Side-chain requirements of an antibody Fv directed at a phage tail fiber assembly protein

The surface covered by the binder comprised a proline-rich loop, one face of the helix that follows it, and part of a loop near the C-terminus. It belonged to a Caudovirales tail fiber assembly protein from Morganellaceae, possibly a single domain of the full protein. All the complexes described here were modeled, so structures and binding outcomes alike are predictions and were not measured.

Target sequence: MPPIGKILSSGEDGLPCWEDPPPPTKEELISIAEIQRKQFISLANKEITPLADAVELDIATDEETLLFKEWKKYRVMLNRVDTSKAPGIDWPIQPLS

Starting Fv: VH: EVQLQESGPGLVKPGGSLSLSCAASGFTFSSYSMSWVRQTPERGLEWVAYISSDGSGSYAPSTVKGRFTVSRDNAKNTLYLQMNSLTSEDTAVYYCAAASFSMGFAIAYWGQGTLVTVSS VL: DIQMTQSPASLSASVGDRVTITCRASENISTFLAWYQQKPGKSPKLLVYNVILLEEGVPSRFSGSGSGTDFSLTISSLQPEDFATYYCQHTLSWPWTFGSGTKLEIK

The predicted pose of the binder on its target:
Amino acid sequence: MPPIGKILSSGEDGLPCWEDPPPPTKEELISIAEIQRKQFISLANKEITPLADAVELDIATDEETLLFKEWKKYRVMLNRVDTSKAPGIDWPIQPLS
Amino acid sequence: EVQLQESGPGLVKPGGSLSLSCAASGFTFSSYSMSWVRQTPERGLEWVAYISSDGSGSYAPSTVKGRFTVSRDNAKNTLYLQMNSLTSEDTAVYYCAAASFSMGFAIAYWGQGTLVTVSS
Amino acid sequence: DIQMTQSPASLSASVGDRVTITCRASENISTFLAWYQQKPGKSPKLLVYNVILLEEGVPSRFSGSGSGTDFSLTISSLQPEDFATYYCQHTLSWPWTFGSGTKLEIK
């Protein structure tokens, strides 16, 4: 019965031994994906805030209006990401600025 | 201020052994997984050892597995690398490196590097 | 092992130019991609992590992009202090590997 968190491997002498699994583990990949989603959402919030102000004040350029919609779509898609699929997540693509 | 300071340079004959240490300050050492990365002009950057933040797991690539052993002492904020059976291909600058889990294991902090020379 | 192929190996550009360097992984590395800057005689310094996120203190002229296997680092308006070698690295699975570097020379 393998020790908790170990995998079967070969030692320096060629005999079977138990080693830690190479990082990152599946659990670590999921945890990192949740952190990454929050980081990407935080970036989107920073980009959206000044664009939202320009749109609300009716002084946004056509380019700013388009970027505002694109950044909001990006944020919506980020909130829908299923992190349990890590590392095989289809991340939305960041808008170009 | 974050600092990672490797032990001084080493000169060793082929087949010999050398121990490196790295003193850490300015951050919570026990919260970071640590690595050793070496560099030569010819081969560039090569990761050669990893140890988890609590020291429970360590790994090395096949090029050095069985010859290099990494350890850490979180009470002393110190990372270690034991290098055995050295060959001229192990000549490089060795960096102490702190990897951040939240950065997807990107290396947040690098030491200044220490030269290890394996030569007759 | 996952190989990281960087191009170009070297590049000359003028102050004010827009510069893009690329990095290709031999397998999908998801978002586990970092960029480092190394100046002569110095250790590497983290610029970008998780493909697009800038490390604290990195000027906004730097940006990362890409997904899956194809990644880029762009400097929108090159400055004299950007003269350095740039490395990409994946951290998805063992062994973690680096690209061979792109040396940026400013004229």

Residues are numbered sequentially along each chain. Binder residues are marked heavy-chain or light-chain, and unmarked residues belong to the target. At the outset, the heavy chain lay over the loop from Asp20 to Pro24 and the helix from Glu28 to Gln39. The light chain shared parts of both and extended to Phe40, Leu43, Pro87, Trp91 and Gln94. Each trial was compared with the parent sequence, meaning the best design up to that point.

1. The first trial put asparagine in place of heavy-chain Tyr59, a CDR-H2 residue that lay along Asp20 to Pro23 and hydrogen-bonded to the backbone of Asp20 and Pro21. The predicted outcome for engagement of the target was a large loss. No reliable pose emerged. Aromatic rings pack well against prolines, and asparagine probably lacked both the surface and the reach to replace tyrosine.

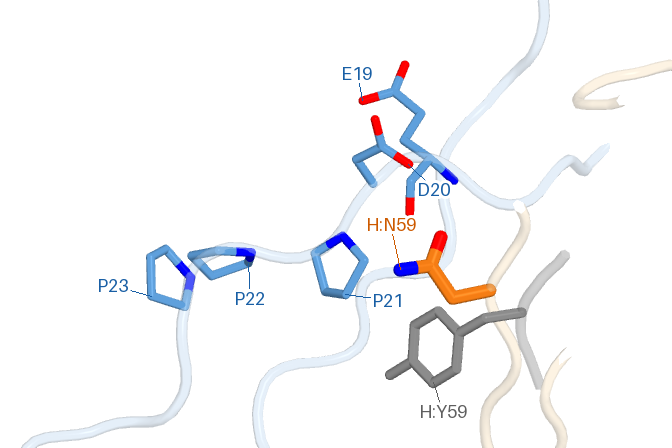
Asparagine in place of heavy-chain Tyr59 beside Glu19 to Pro23, with the old side chain gray, the new one orange and target residues blue. Here and below, any dashes link polar atoms that lie close in one sampled model; the text follows the consensus of the predictions, so the two can differ.

2. In CDR-L3, serine was introduced in place of light-chain Thr91, which grazed Pro24, and glutamate in place of light-chain Ser93, which grazed Pro23 and Pro24. With these edits, the binder was predicted to hold the target more firmly. Both new residues only brushed Pro24, so the contacts did not explain the gain. The pair entered the parent sequence.

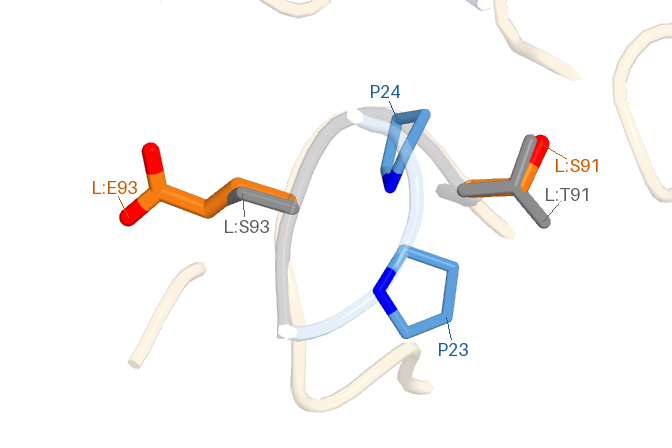
Serine in place of light-chain Thr91 and glutamate in place of light-chain Ser93, near Pro23 and Pro24.

3. Leucine was tried in place of heavy-chain Ser56, a CDR-H2 residue with no persistent target contact. The variant roughly kept its predicted affinity. Leucine also stayed clear of the target, presumably leaving its added hydrophobic surface unused, and the parent sequence was retained.

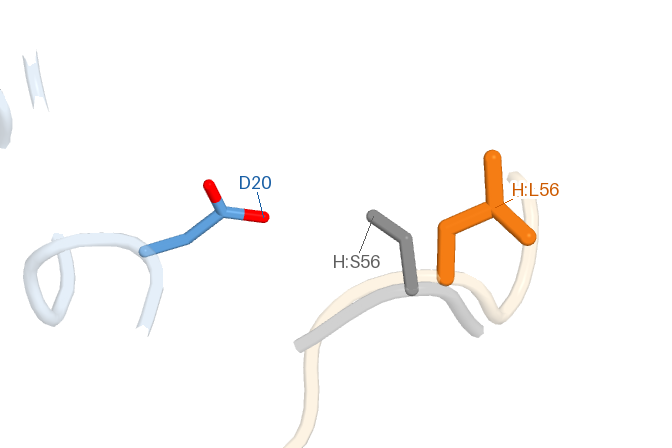
Leucine in place of heavy-chain Ser56, shown with Asp20.

4. This trial combined phenylalanine in place of heavy-chain Tyr59 on the proline loop, tryptophan in place of heavy-chain Ser102, leucine in place of light-chain Phe32 and valine in place of light-chain Leu53. The serine, in CDR-H3, had rested on Ile35 and bonded to Gln39 through its backbone. Light-chain Phe32 had covered Leu29 and Ile32, and light-chain Leu53 had covered Gln39, Phe40 and Leu43. Relative to the parent sequence, computed affinity was lowered. Heavy-chain Phe59 still packed on the loop but had no hydroxyl to bond with it, and the tryptophan only grazed Ile35. The smaller light-chain residues kept just Ile32 and Gln39, respectively, while the unedited heavy-chain Phe101 lost Glu28, Ile32 and Ile35. Despite some new contacts elsewhere, thinner packing on the helix was a plausible cause, though no single edit could be blamed.

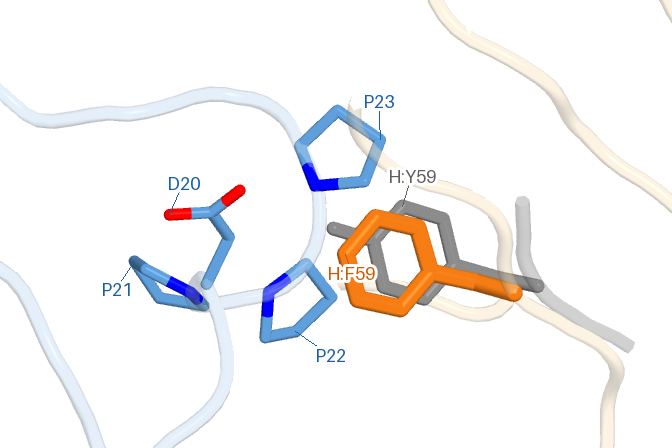
Phenylalanine in place of heavy-chain Tyr59, against Asp20 to Pro23.

5. In CDR-H3, tyrosine was placed instead of heavy-chain Phe101, which packed against Glu28, Ser31, Ile32 and Ile35, and glycine instead of heavy-chain Phe105, which bridged Pro24 and Ile32. They were joined by glycine in place of light-chain Ser30, which bonded to the Pro87 backbone, and tyrosine in place of light-chain Trp94, which lay on Pro22. The modeled outcome for target engagement was a severe loss, and the complex could not be placed with confidence. Removing the ring between loop and helix may have left a cavity, although the other edits could also have contributed.

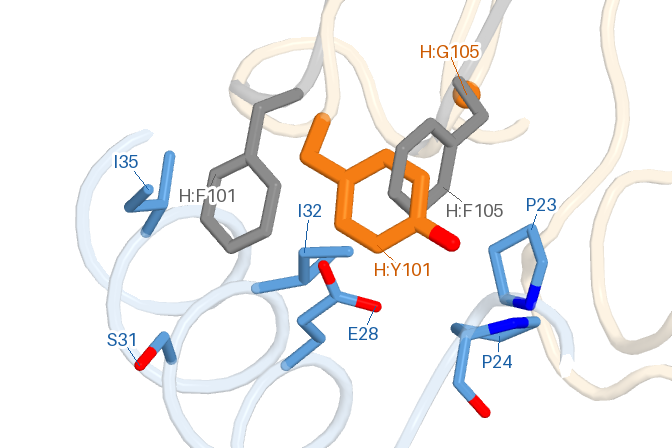
Tyrosine in place of heavy-chain Phe101 and glycine in place of heavy-chain Phe105, overlaid on the parent pose near Pro24, Glu28, Ile32 and Ile35.

6. Aspartate was tested in place of light-chain Thr31, a CDR-L1 residue that hydrogen-bonded to Gln36 and packed against Phe40 and Trp91. With aspartate, the binder was expected to hold the target far less firmly. The variant had no dependable pose. A carboxylate is costly to strip of water, and these aromatic neighbors probably offered little compensation.

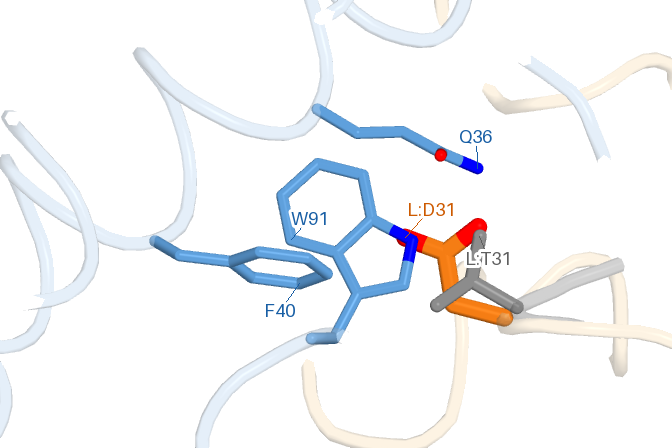
Aspartate in place of light-chain Thr31, overlaid on the parent pose beside Gln36, Phe40 and Trp91.

7. Light-chain Thr31 was next exchanged for valine, together with aspartate in place of heavy-chain Ser102 at Ile35 and Gln39, methionine in place of light-chain Phe32 at Leu29 and Ile32, and phenylalanine in place of light-chain Trp96, which packed on Pro23. This variant gained predicted affinity and became the parent sequence. Valine gave up the bond to Gln36 but stayed against Phe40 and Trp91. Aspartate preserved the serine's contacts, methionine kept only Ile32, and the new phenylalanine met Pro24. Light-chain Ser30 switched its hydrogen bond from Pro87 to Trp91, and backbone bonds appeared from light-chain Gly64 to Gln94 and from light-chain Trp94 to Pro23. Valine, shaped like threonine but nonpolar, plausibly suited the aromatic patch, although the credit belonged to the set as a whole.

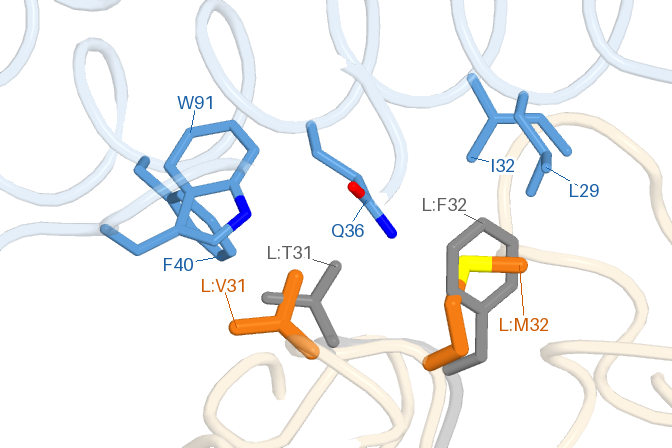
Valine in place of light-chain Thr31 and methionine in place of light-chain Phe32, with Leu29, Ile32, Gln36, Phe40 and Trp91.

8. On the proline loop, histidine was introduced in place of heavy-chain Tyr50, which contacted Pro23, and arginine in place of heavy-chain Tyr59, which spanned Pro21 to Pro23. The trial also put tyrosine in place of heavy-chain Gly104, which brushed Ile32, and arginine in place of light-chain Val31 at Phe40 and Trp91. Computed affinity fell far below that of the parent sequence, and no credible pose was found. Both arginines brought charge to positions that had already responded poorly to a polar or charged replacement, which suggested a cause without isolating it.

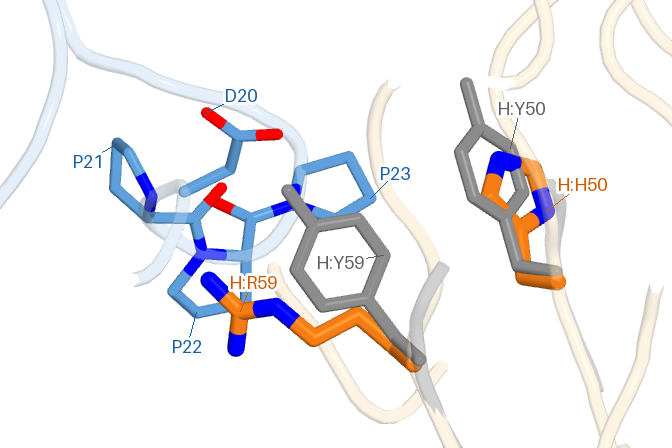
Arginine in place of heavy-chain Tyr59 and histidine in place of heavy-chain Tyr50, overlaid on the parent pose along Asp20 to Pro23.

9. The heavy chain received histidine in place of Asp102, at the target's Ile35 and Gln39, and lysine in place of Phe105, at the target's Pro23, Pro24 and Ile32. Alanine went in place of light-chain Tyr49, a framework residue grazing Gln39, and arginine in place of light-chain Ile52, which packed against Phe40, Leu43 and Gln94. The predicted result for engagement was a large loss. With the pose unresolved, one could only infer that lysine and arginine were ill suited to these largely nonpolar sites.

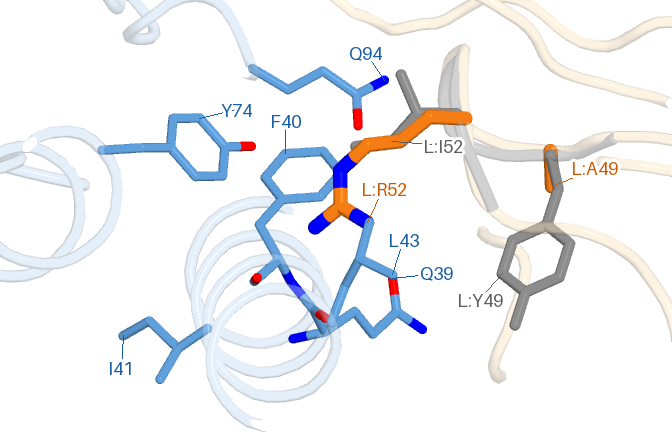
Arginine in place of light-chain Ile52 and alanine in place of light-chain Tyr49, overlaid on the parent pose near Gln39, Phe40, Leu43 and Gln94.

10. The same two CDR-H3 positions were edited again, with glutamate in place of heavy-chain Asp102 and asparagine in place of heavy-chain Phe105. The modeled binder held the target about as firmly as before, and the parent sequence stood. Glutamate maintained the Ile35 contact and the backbone bond to Gln39, whereas asparagine merely skimmed Pro24 and Ile32. The contacts did not show why this reduced packing carried no evident cost.

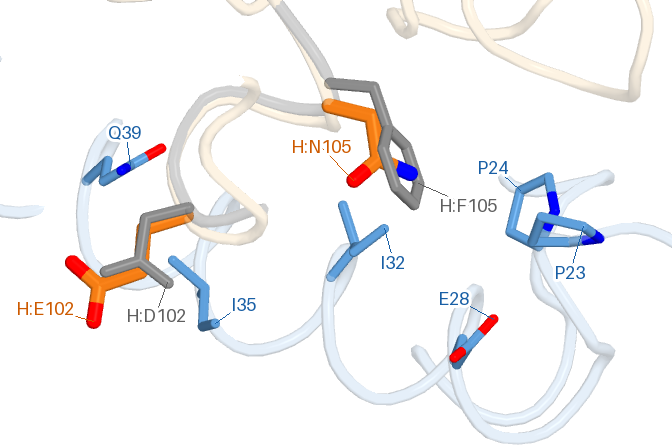
Asparagine in place of heavy-chain Phe105 and glutamate in place of heavy-chain Asp102, with Pro23, Pro24, Ile32, Ile35 and Gln39.

11. Alanine was tried in place of light-chain Val51, a CDR-L2 residue without lasting target contact. The variant gained predicted affinity, and the edit was carried forward. Alanine made no steady contact either, but light-chain Val31 now packed against Gln36. The effect was probably indirect, with the smaller side chain perhaps letting the neighboring loops settle against the helix.

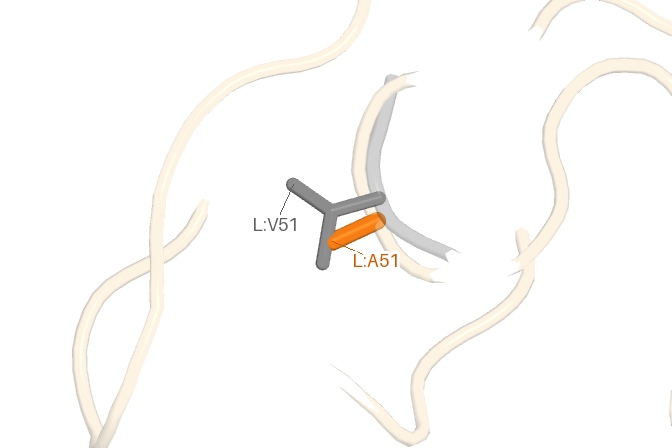
Alanine in place of light-chain Val51, with no target residue near enough to be drawn.

12. Tryptophan was introduced in place of heavy-chain Tyr50, which rested on Pro23. Expected affinity was neither appreciably raised nor lowered, and tyrosine was kept. The larger ring reached the same proline and nothing further, suggesting that either aromatic face sufficed.

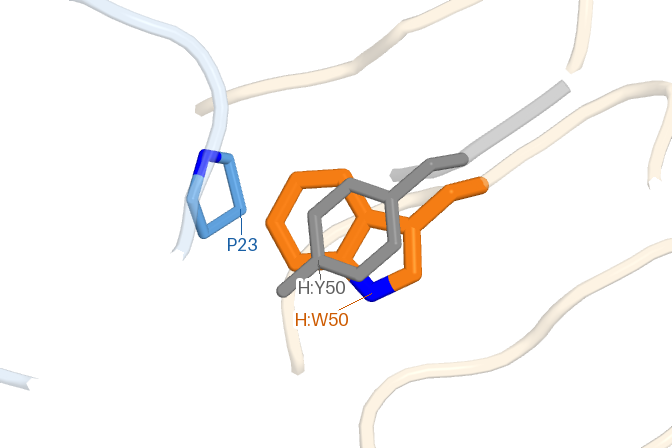
Tryptophan in place of heavy-chain Tyr50, beside Pro23.

13. Proline was put in place of light-chain Ser91, which lightly touched Pro24. The computed outcome for engagement was a loss. The new residue had no steady contact, and the binder shifted. Heavy-chain Tyr50 and Tyr59 both left Pro23, and the latter lost its bond to Pro21, although it gained Asp20 and light-chain Trp94 gained Pro21. Proline's backbone constraint may have reshaped CDR-L3 and disturbed the neighboring grip on the loop.

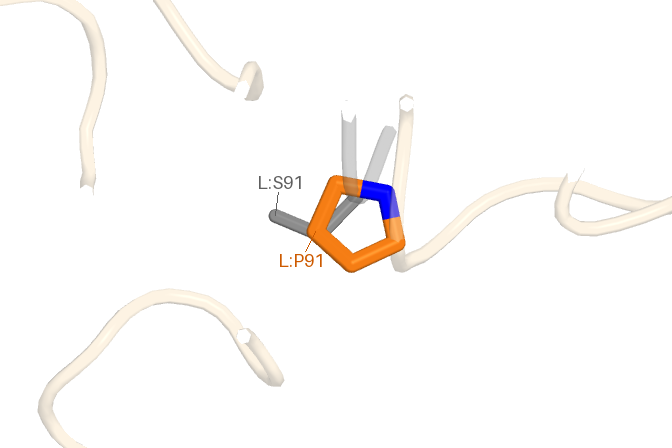
Proline in place of light-chain Ser91, with no target residue within drawing range.

14. Threonine in place of heavy-chain Tyr50, at Pro23, was combined with isoleucine in place of heavy-chain Phe105, at Pro23, Pro24 and Ile32. Phenylalanine also went in place of both light-chain Ile52, at Phe40 and Gln94, and light-chain Leu53, at Gln39, Phe40 and Leu43. With these edits, the binder was predicted to hold the target much less firmly. In a displaced pose, threonine scarcely reached Pro23, isoleucine lost it, and the phenylalanines gave up Gln94 and Leu43. Heavy-chain Asp102 also left Ile35, and light-chain Asn50 left Phe40. Less bulk at the prolines and more at the helix may together have spoiled the fit, even though the side chains remained largely nonpolar.

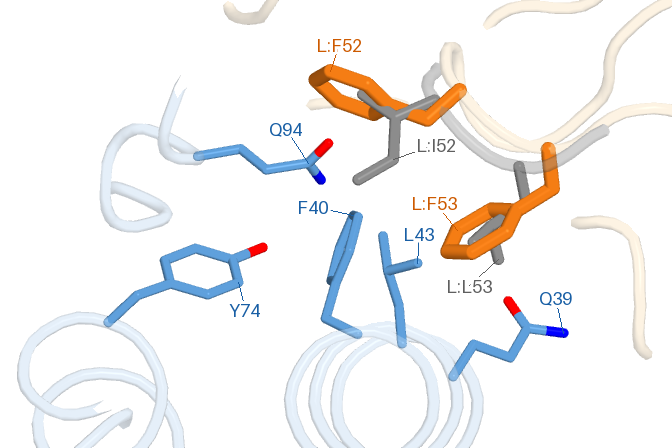
Phenylalanine in place of light-chain Ile52 and Leu53, near Gln39, Phe40, Leu43, Tyr74 and Gln94.

15. Asparagine was tested alone in place of heavy-chain Phe105, which lay against Pro23, Pro24 and Ile32. The variant lost predicted affinity. Asparagine only grazed Ile32, and heavy-chain Asp102 lost contact with Ile35, suggesting that the ring helped seat CDR-H3. The same edit had been tolerated in trial 10, so its cost apparently depended on context, whether the accompanying glutamate or the different parent sequence.

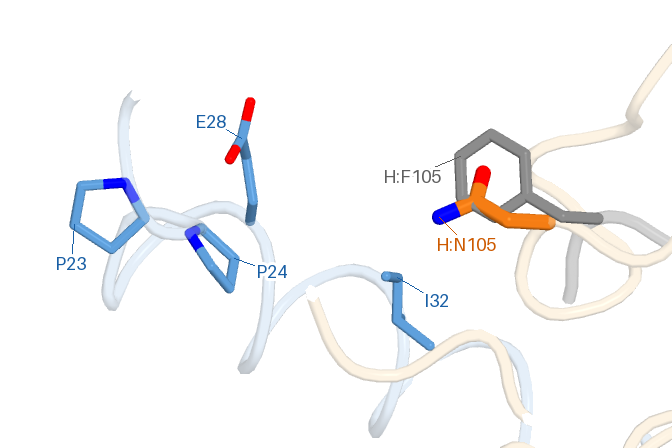
Asparagine in place of heavy-chain Phe105, with Pro23, Pro24, Glu28 and Ile32.

The best design was that of trial 11, which had a confidently modeled interface and was predicted to bind far better than the starting Fv. It carried heavy-chain Asp102 and light-chain Val31, Met32, Ala51, Ser91, Glu93 and Phe96.

Final sequence: VH: EVQLQESGPGLVKPGGSLSLSCAASGFTFSSYSMSWVRQTPERGLEWVAYISSDGSGSYAPSTVKGRFTVSRDNAKNTLYLQMNSLTSEDTAVYYCAAASFDMGFAIAYWGQGTLVTVSS VL: DIQMTQSPASLSASVGDRVTITCRASENISVMLAWYQQKPGKSPKLLVYNAILLEEGVPSRFSGSGSGTDFSLTISSLQPEDFATYYCQHSLEWPFTFGSGTKLEIK

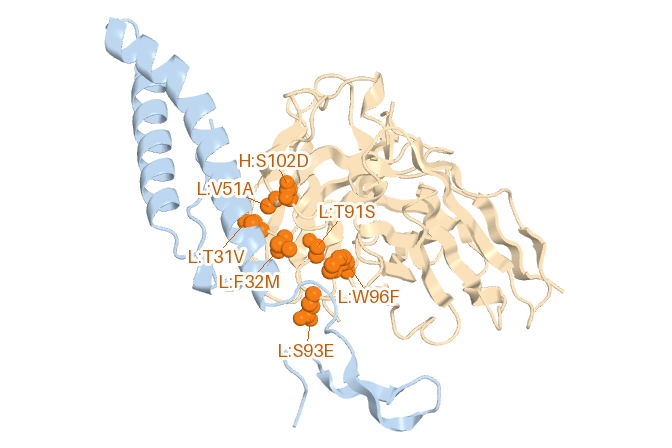
The final complex, with the target pale blue, the binder pale orange and side chains differing from the start as orange spheres.

Taken together, the predictions favored aromatic rings along Pro21 to Pro24: tyrosine at heavy-chain 59, which also bonded to the loop backbone, tyrosine or tryptophan at heavy-chain 50, and phenylalanine at heavy-chain 105, bridging to Ile32. Heavy-chain Phe101 and light-chain Trp94 and Phe96 added aromatic cover over helix and loop, though none was tested alone. Around Phe40, Leu43 and Trp91, the favored side chains were aliphatic, namely light-chain Val31, Ile52 and Leu53, with a small alanine nearby at light-chain 51. The polar contacts of the best design came from light-chain Asn50 to Gln36 and Gln39, from light-chain Ser30 to Trp91, and from the backbone of heavy-chain 102, where an acidic side chain was accommodated. The predictions argued against small polar replacements for heavy-chain Tyr59 or Phe105, aspartate at light-chain 31 and proline at light-chain 91. Less certainly, because the evidence came from combined edits, they also disfavored positive charge on the nonpolar patches and larger rings at light-chain 52 and 53.